# A nanobody against a Caulobacter plasmid stabilization protein

The target was a plasmid stabilization protein from Caulobacter.

Target sequence: MRVRLAATARRDVLRLADFLQERNPAAAKRAMDAIEAGLLSLSEMAERGYRARLGSMRQLFVPFGRAGYVMQYLVDEGEVVVLRIIHALEDR

Starting nanobody, numbered sequentially along the chain: DVQLVESGGGLVQPGGSLRLSCAASESIAGMLFMAWYRQGPGEQRELVAVIFIGDPPDYADSVKGRFTISRDNAKNMVYLLMSNLRPEDTAVYYCNRNYGGPWGQGTQVTVSS

A model of the two together, with the target as the first chain:
């Protein structure tokens, strides 16, 4: 089963990368690696049949540094669709 | 780490075209996304185009409609087709998959009459 990024999530990736690149380029690479690992973990869950509530929005927290990232996703027609990727402090 | 090598830059006249290439040292078929950046003289590096696996590409507003990013998984290549080039497109162009570096040497594109 595959993981797909909706247009909103793709824009989120670009926004997060630009923000980090301006402030701390070394951290930007590590943060993007953590986000990629989080996306791959959703693919594993989907392969294990994690589809009990189709269409229900779910969240995955990806730890990074003192905070992390929240991925908002749903399962749609046999794939995981990531809708948003947000820094955890933005979600407050 | 995956090694990414840029090539295909050069000197072109305004309105001209170039095709940049990014050769990867490993299979790109499983890579979530690949991107092109550019850095002009005295400017910060900016995102130009990105291609996500299984999704349509996305572009900076300044190049939308003129540039096309594509990938060839069989050749481990990512391309940037640039058309209708303008002097403000003059920059060193980099490909990257892990925002923030390490950056390759890039390939120089110079648009001048």
């Amino acid at each position: 089963m595959r993981v797909r990024l909706a247009a909103t999530a793709r824009r989120d990736v670009l926004r997060l990368a630009d923000f980090l690149q301006e402030r701390n380029p070394a951290a930007a690479k590590r943060a993007m690696d953590a986000i990629e690992a989080g996306l791959l973990s959703l693919s594993e869950m989907a392969e294990r049949g994690y589809r009990a509530r189709l269409g229900s929005m779910r969240q995955l927290f990806v730890p990074f540094g003192r905070a992390g990232y929240v991925m908002q996703y749903l399962v749609d027609e046999g794939e995981v669709v990531v809708l948003r990727i947000i820094h955890a402090l933005e979600d407050r | 780490d995956v090694q990414l090598v840029e090539s295909g830059g050069g000197l072109v006249q305004p309105g001209g075209s170039l095709r940049l290439s990014c050769a990867a040292s490993e299979s790109i078929a499983g890579m979530l996304f690949m991107a092109w950046y550019r850095q002009g003289p005295g400017e910060q590096r900016e995102l130009v185009a990105v291609i996500f696996i299984g999704d349509p590409p996305d572009y900076a507003d300044s190049v939308k409609g003129r540039f096309t990013i594509s990938r060839d998984n069989a050749k481990n290549m990512v391309y940037l087709l640039m058309s209708n080039l303008r002097p403000e497109d003059t920059a060193v162009y980099y490909c990257n998959r892990n925002y923030g570096g390490p950056w390759g040497q890039g390939t120089q594109v110079t648009v001048s009459s």

All structures and binding outcomes here were computed, and none was measured.

## CDR3 and its neighbouring loops

The Asn98Gln variant, in CDR3, had lower predicted affinity than the starting nanobody. Neither could be placed reliably on the target, so no contact explained the difference. The starting sequence remained the working design.

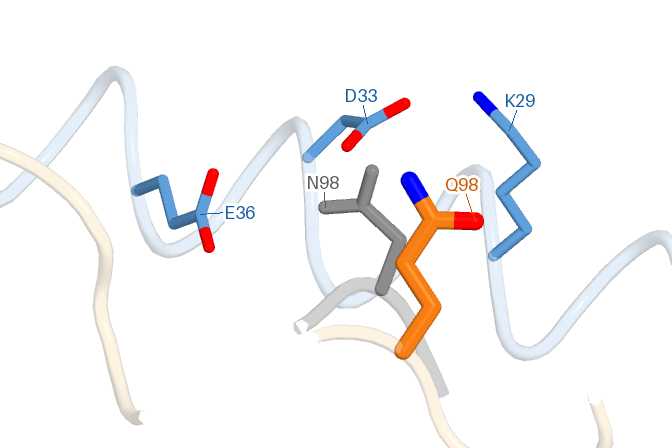
Asn98Gln near target Lys29, Asp33 and Glu36, with the old side chain gray, the new one orange and target residues blue. Throughout, dashed lines are the polar contacts of just the one model drawn; a bond that most other predictions lack is treated as absent in the text.

When Gly100Gln was introduced into CDR3, predicted binding improved. The complex now had a defined pose, with the glutamine against target Lys29 and Met32. A side chain there probably gave the loop a foothold on that helix which glycine could not. This became the working design.

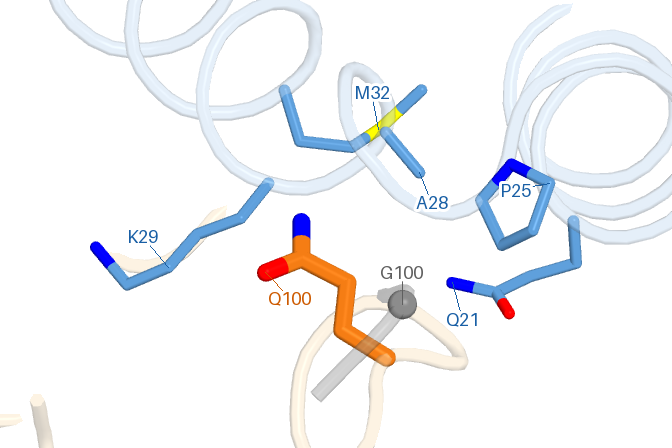
Gly100Gln with target Gln21, Ala28, Lys29 and Met32.

The next design paired Phe33Tyr in CDR1 with Tyr99Asp in CDR3, and predicted binding was greatly diminished. Phe33 had rested on target Val13, Leu14 and Ala17. Tyr99 had covered target Ala17, Asp18 and Gln21, with a backbone hydrogen bond to Gln21. The pose became uncertain, and either substitution could have been responsible.

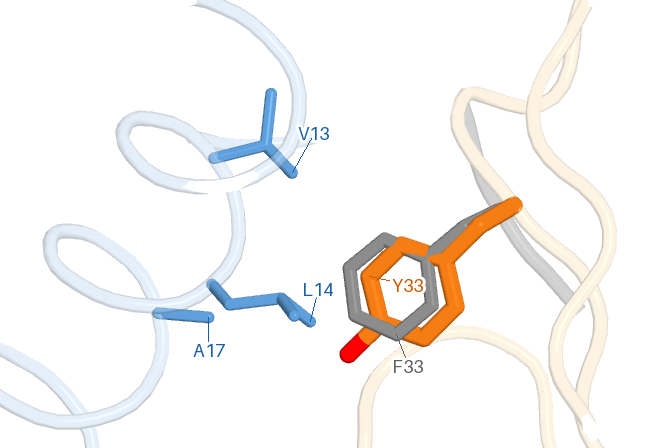
Phe33Tyr with target Val13, Leu14 and Ala17.

For Gln100Phe, expected binding was much weaker than the working design's. The glutamine's contacts with target Lys29 and Met32 gave way to an unresolved pose. The site seemed to suit a flexible polar side chain better than a rigid ring.

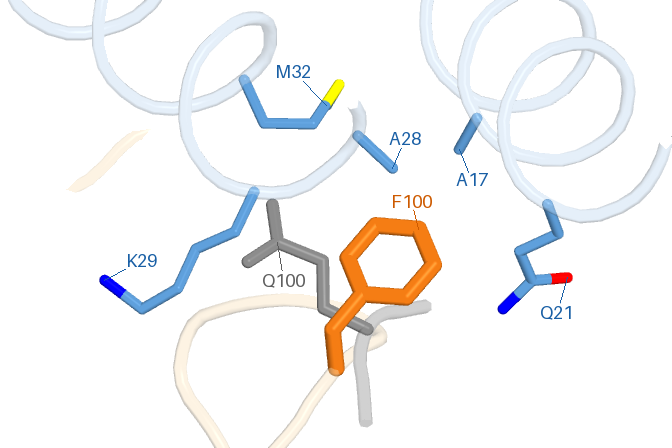
Gln100Phe with target Gln21, Ala28, Lys29 and Met32.

The Gly54Asp variant, in CDR2, had far lower predicted affinity. The glycine backbone had hydrogen-bonded to target Arg2, and with aspartate no dependable pose remained. Despite the nearby positive charge, the loop may have needed glycine's small size or backbone freedom.

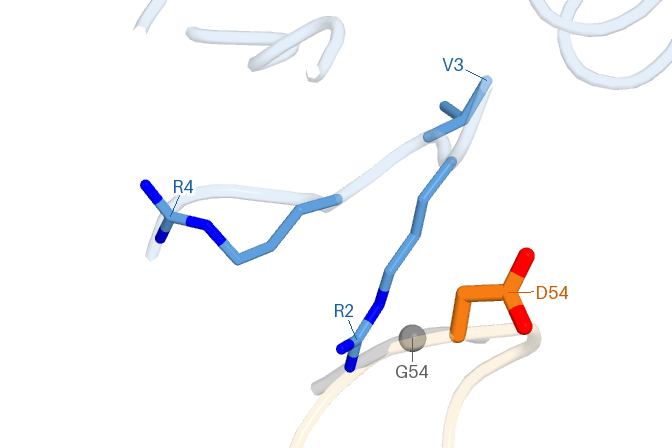
Gly54Asp with target Arg2, Val3 and Arg4.

With Phe33Tyr introduced alone, predicted binding weakened sharply, and the nanobody again lacked a settled position. One hydroxyl was enough, probably because the nonpolar patch of target Val13, Leu14 and Ala17 offered it neither room nor a partner. This could account for the earlier paired result, leaving the effect of Tyr99Asp unknown.

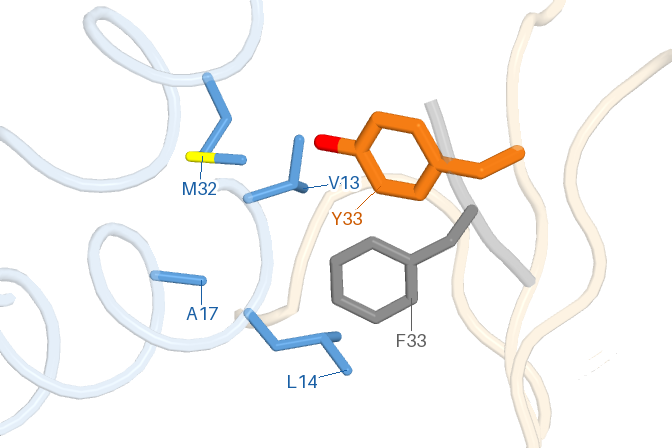
Phe33Tyr with target Val13, Leu14, Ala17 and Met32.

## CDR2 and the target's N-terminal strand and helix

Pro56Ser was examined next, and it greatly enhanced predicted binding. Proline had only grazed target Arg10, whereas serine lay against it. Binder Asp58 also gained a salt bridge to Arg10, and binder Ile53 reached target Leu39. Removing the proline ring plausibly let CDR2 settle closer.

Elsewhere, binder Arg97 moved away from the like charge of target Lys29, while binder Leu32 and Gln100 lost contact with target Leu39 and Met32, respectively. Ser56 joined Gln100 in the working design.

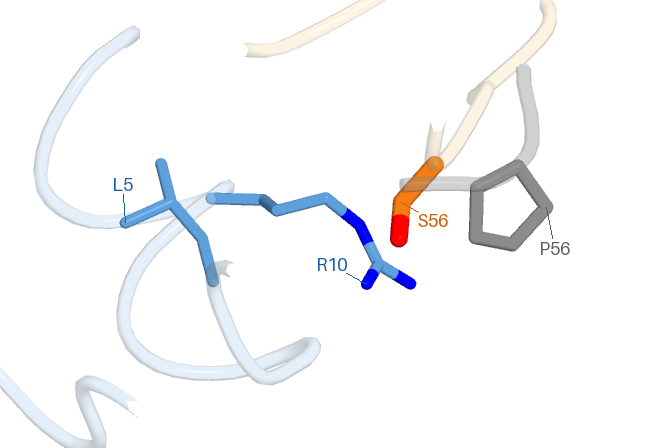
Pro56Ser with target Leu5 and Arg10.

For Val50Met, in CDR2, we expected weaker binding than the working design's. Both side chains touched target Leu14, but with methionine, binder Phe33 lost target Ala17 and binder Phe52 lost target Leu5. A salt bridge from binder Asp1 to target Lys29 also disappeared. The longer side chain may have displaced its aromatic neighbours.

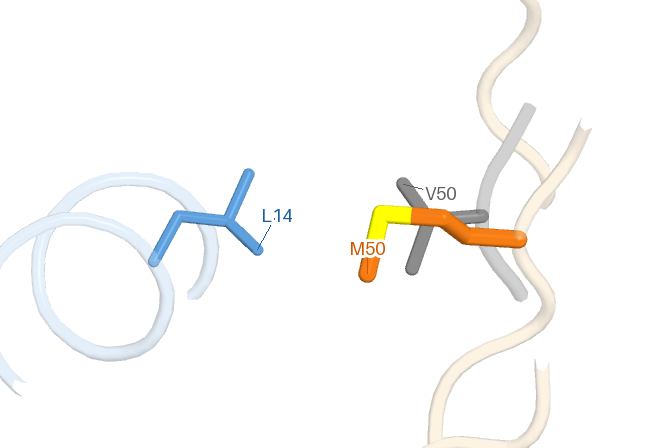
Val50Met with target Leu14.

## CDR1 and CDR3 around target Glu36

The design combining Leu32Phe in CDR1 with Arg97Gly in CDR3 had far lower predicted affinity. Leu32 had fitted against target Val13, Ile35 and Glu36, its backbone hydrogen-bonding to Glu36, while Arg97 had formed salt bridges with target Asp33 and Glu36. No reliable pose survived. Crowding by the ring, loss of the charge, or both could have been the cause.

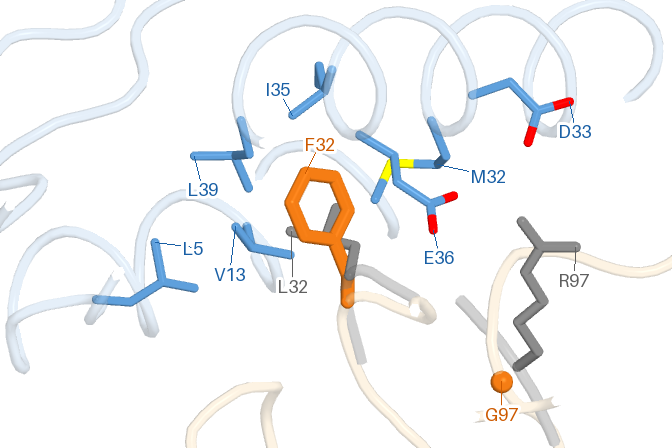
Leu32Phe and Arg97Gly with target Val13, Asp33, Ile35 and Glu36.

When Gly30Asn in CDR1 and Asn98Phe were introduced together, predicted binding weakened greatly. Position 30 merely brushed target Glu36 before and after. Phe98 kept the contact with target Met32 but could not make asparagine's hydrogen bond to Glu36. Binder Asp1, Phe33 and Tyr99 also lost interactions. The missing hydrogen bond was a plausible contributor, though neither substitution was isolated.

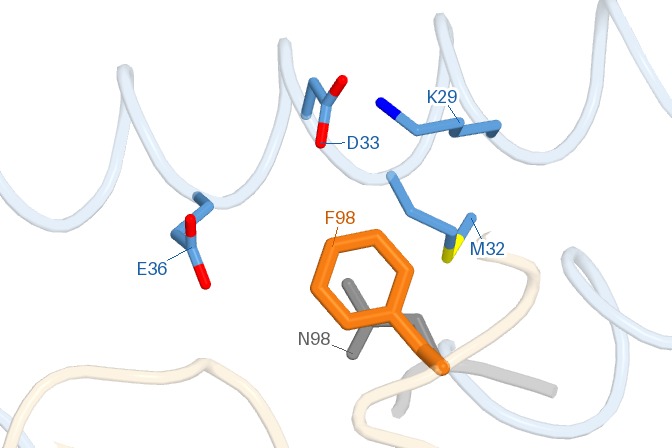
Asn98Phe with target Lys29, Met32, Asp33 and Glu36.

## The hydrophobic face and its polar rim

Phe52Pro, in CDR2, greatly diminished predicted binding. Phenylalanine had spanned target Leu5, Arg10, Val13 and Leu14, but proline reached only Arg10. Binder Leu32 and Phe33 also gave up contacts with that helix and found others, suggesting that the large ring had organized the packing around it.

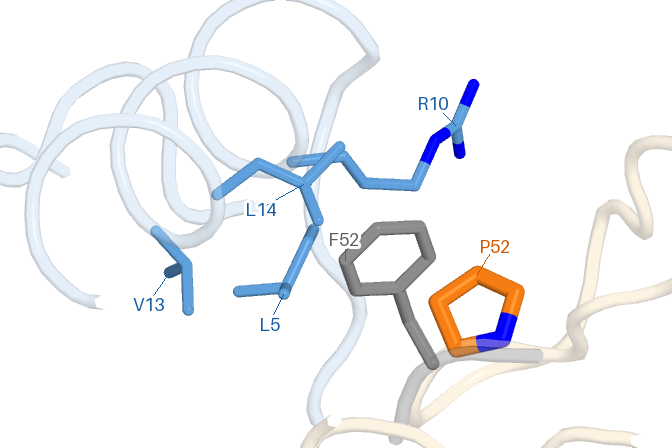
Phe52Pro with target Leu5, Arg10, Val13 and Leu14.

For Phe52Gln, expected binding was also much weaker than the working design's. Glutamine traded the ring's packing for a hydrogen bond to the backbone of target Leu5. The nanobody shifted, drawing its Leu32 from target Val13 and Ile35 toward Leu39 and Leu40. A polar bond was apparently a poor exchange for nonpolar coverage.

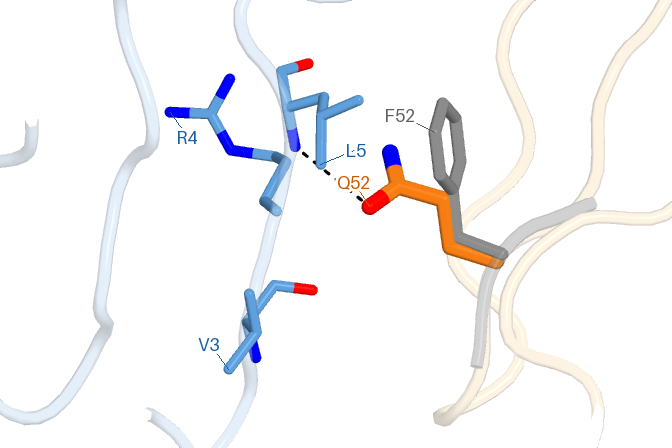
Phe52Gln with target Val3, Arg4 and Leu5, the old binder laid onto the new pose.

The Asn98Asp variant had lower predicted affinity. Asparagine had touched target Met32 and hydrogen-bonded to Glu36, whereas aspartate only skimmed target Gln21 and Lys29. Binder Arg97 also came close to the like-charged Lys29. Aspartate has nearly the same shape as asparagine, so the likely problem was a negative charge replacing a hydrogen-bond donor beside Glu36.

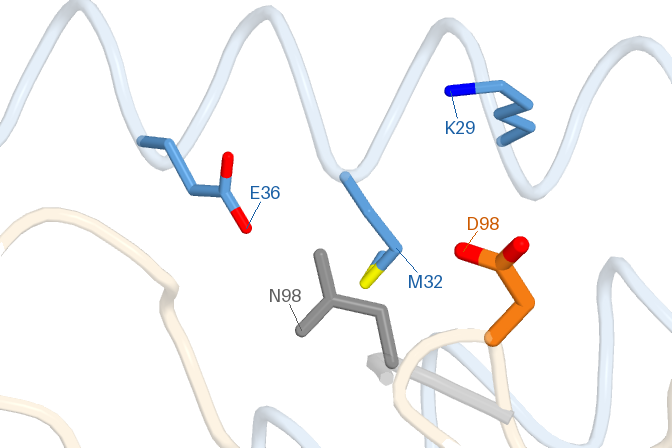
Asn98Asp with target Lys29, Met32 and Glu36.

When Gly54Ser and Arg97Tyr were introduced, predicted binding fell steeply, and the pose became indeterminate. Gly54 had lightly touched target Arg2, Val3 and Arg4, and Arg97 had paired with target Asp33 and Glu36. Serine added bulk beside the strand and tyrosine removed the positive charge, but their effects could not be separated.

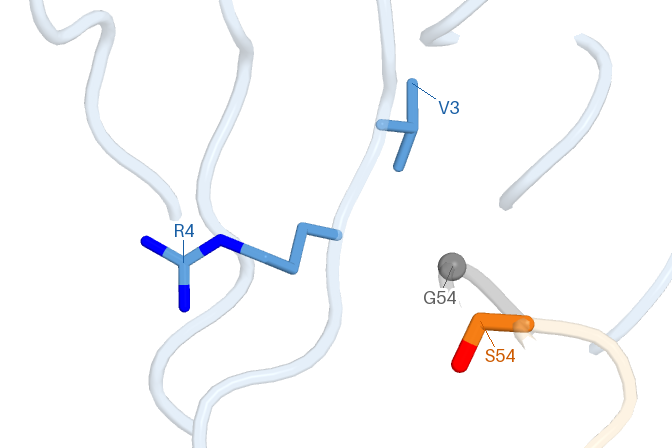
Gly54Ser with target Val3 and Arg4.

## Loop positions at the edge and in the core

Pro57Ile in CDR2 and Gly101Pro in CDR3 were examined together, and they enhanced predicted binding. Pro57 had just grazed target Arg10, and isoleucine made no consistent contact. Position 101 only brushed target Gln21 either way. However, binder Gln100 gained a hydrogen bond to Gln21 and packing against target Ala28, although binder Arg97 lost its bridge to target Asp33.

The benefit therefore looked indirect, perhaps through loop shape, and could not be assigned to either substitution. Both were carried into the working design.

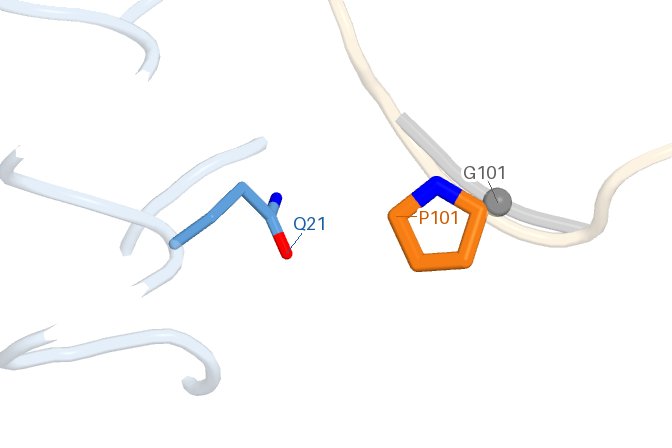
Gly101Pro with target Gln21.

For Phe52Met, we expected weaker binding than the working design's. Methionine still reached target Leu5, Arg10, Val13 and Leu14, while binder Arg97 regained target Asp33 but approached the like-charged Lys29. These contacts did not clearly explain the loss. A flexible hydrophobic chain may fill the site less well than a flat ring, though better than proline or glutamine.

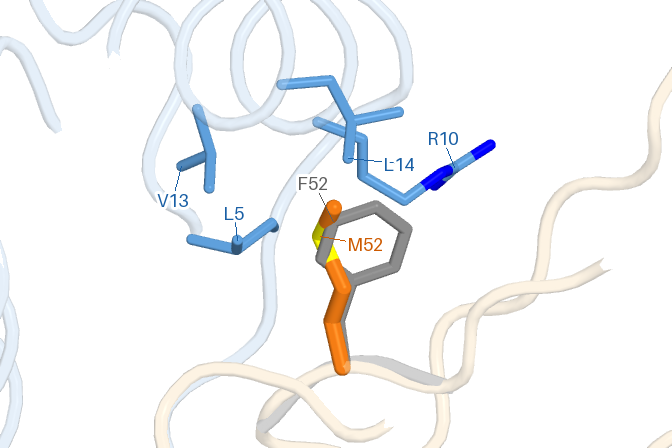
Phe52Met with target Leu5, Arg10, Val13 and Leu14.

The design with Leu32Lys and Arg97Lys had far lower predicted affinity. Binder Lys32 kept the packing and backbone hydrogen bond at target Glu36 but lost target Val13 and Ile35. Binder Lys97, though still positive, no longer formed the salt bridge to Glu36. Binder Phe33 moved from target Leu14 and Ala17 toward Met32 and Leu39. Nonpolar packing and charge pairing had both suffered, so the cause remained ambiguous.

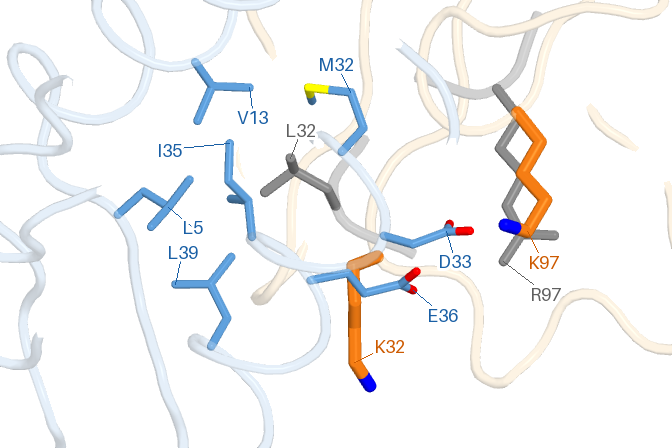
Leu32Lys and Arg97Lys with target Val13, Asp33, Ile35 and Glu36.

With Phe52Glu and Asn98Tyr introduced, predicted binding weakened drastically, and no credible pose emerged. The pair replaced the ring over target Leu5, Val13 and Leu14 with a charge, and removed the amide that had bonded to target Glu36. Either could have been costly.

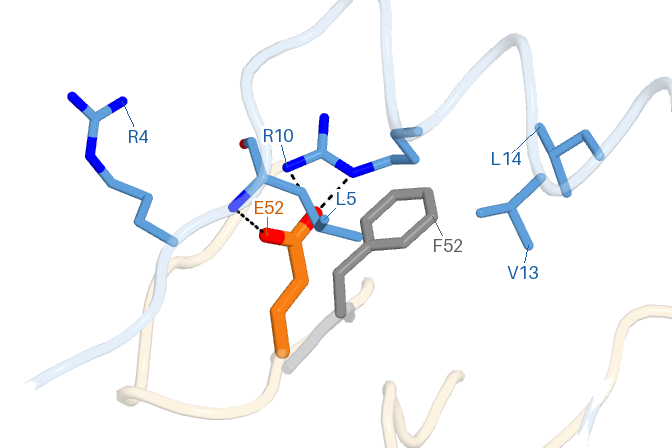
Phe52Glu with target Leu5, Arg10, Val13 and Leu14.

Gly30Asn was examined with Asn98Leu, and the pair diminished predicted binding. Binder position 30 went from brushing target Glu36 to resting on Leu40, and position 98 left target Met32 and Glu36 for Leu14. Binder Leu32 lost target Val13 and Ile35, and binder Phe33 lost Leu14. The new contacts apparently did not repay the old ones, though neither substitution could be singled out.

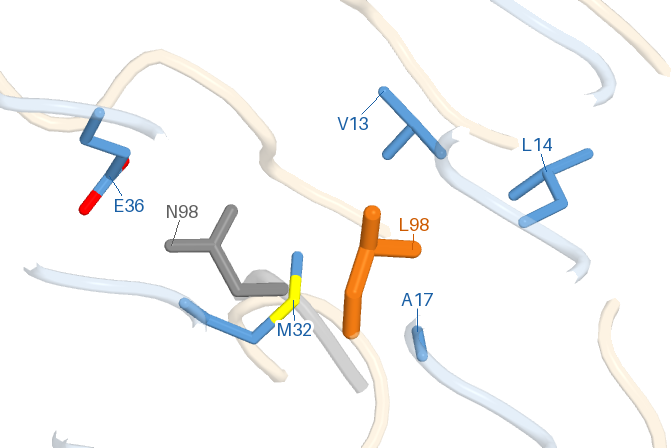
Asn98Leu with target Leu14, Met32 and Glu36.

## What the target wants from a binder

The best design carried Pro56Ser, Pro57Ile, Gly100Gln and Gly101Pro. It had a confidently modelled interface and was predicted to bind far better than the starting nanobody.

Final sequence: DVQLVESGGGLVQPGGSLRLSCAASESIAGMLFMAWYRQGPGEQRELVAVIFIGDSIDYADSVKGRFTISRDNAKNMVYLLMSNLRPEDTAVYYCNRNYQPPWGQGTQVTVSS

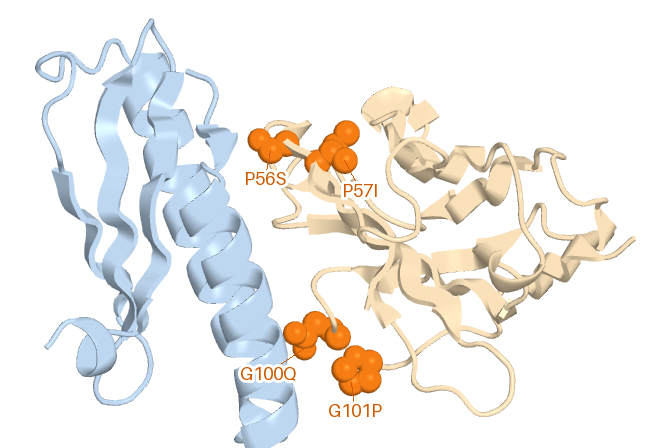
The final complex, with the target pale blue, the binder pale orange and side chains that differ from the start as orange spheres.

The predictions favored a closely fitted nonpolar core. Binder Phe52 and Phe33 covered the target surface formed by Leu5, Val13, Leu14 and Ala17, and both were best left as phenylalanine. Binder Leu32 and Ile53 extended that packing to target Ile35 and Leu39, and compact valine was preferred to methionine at binder position 50. In CDR2, the models favored glycine at 54 beside the target's strand, and serine at 56, with Asp58 paired to target Arg10.

In CDR3 they favored specific polar partners. Binder Arg97 and Asn98 supplied a salt bridge and a hydrogen bond to target Glu36, although Arg97 was only ever replaced alongside another residue. Binder Tyr99 lay across target Ala17, Asp18 and Gln21, and Gln100 hydrogen-bonded to Gln21 and the backbone of target Lys29. Binder Ile57 and Pro101 were supported only as a pair.

The predictions argued against a hydroxyl on the binder's ring at 33, a polar residue or proline at 52, aspartate at 54 or 98, and phenylalanine at 100.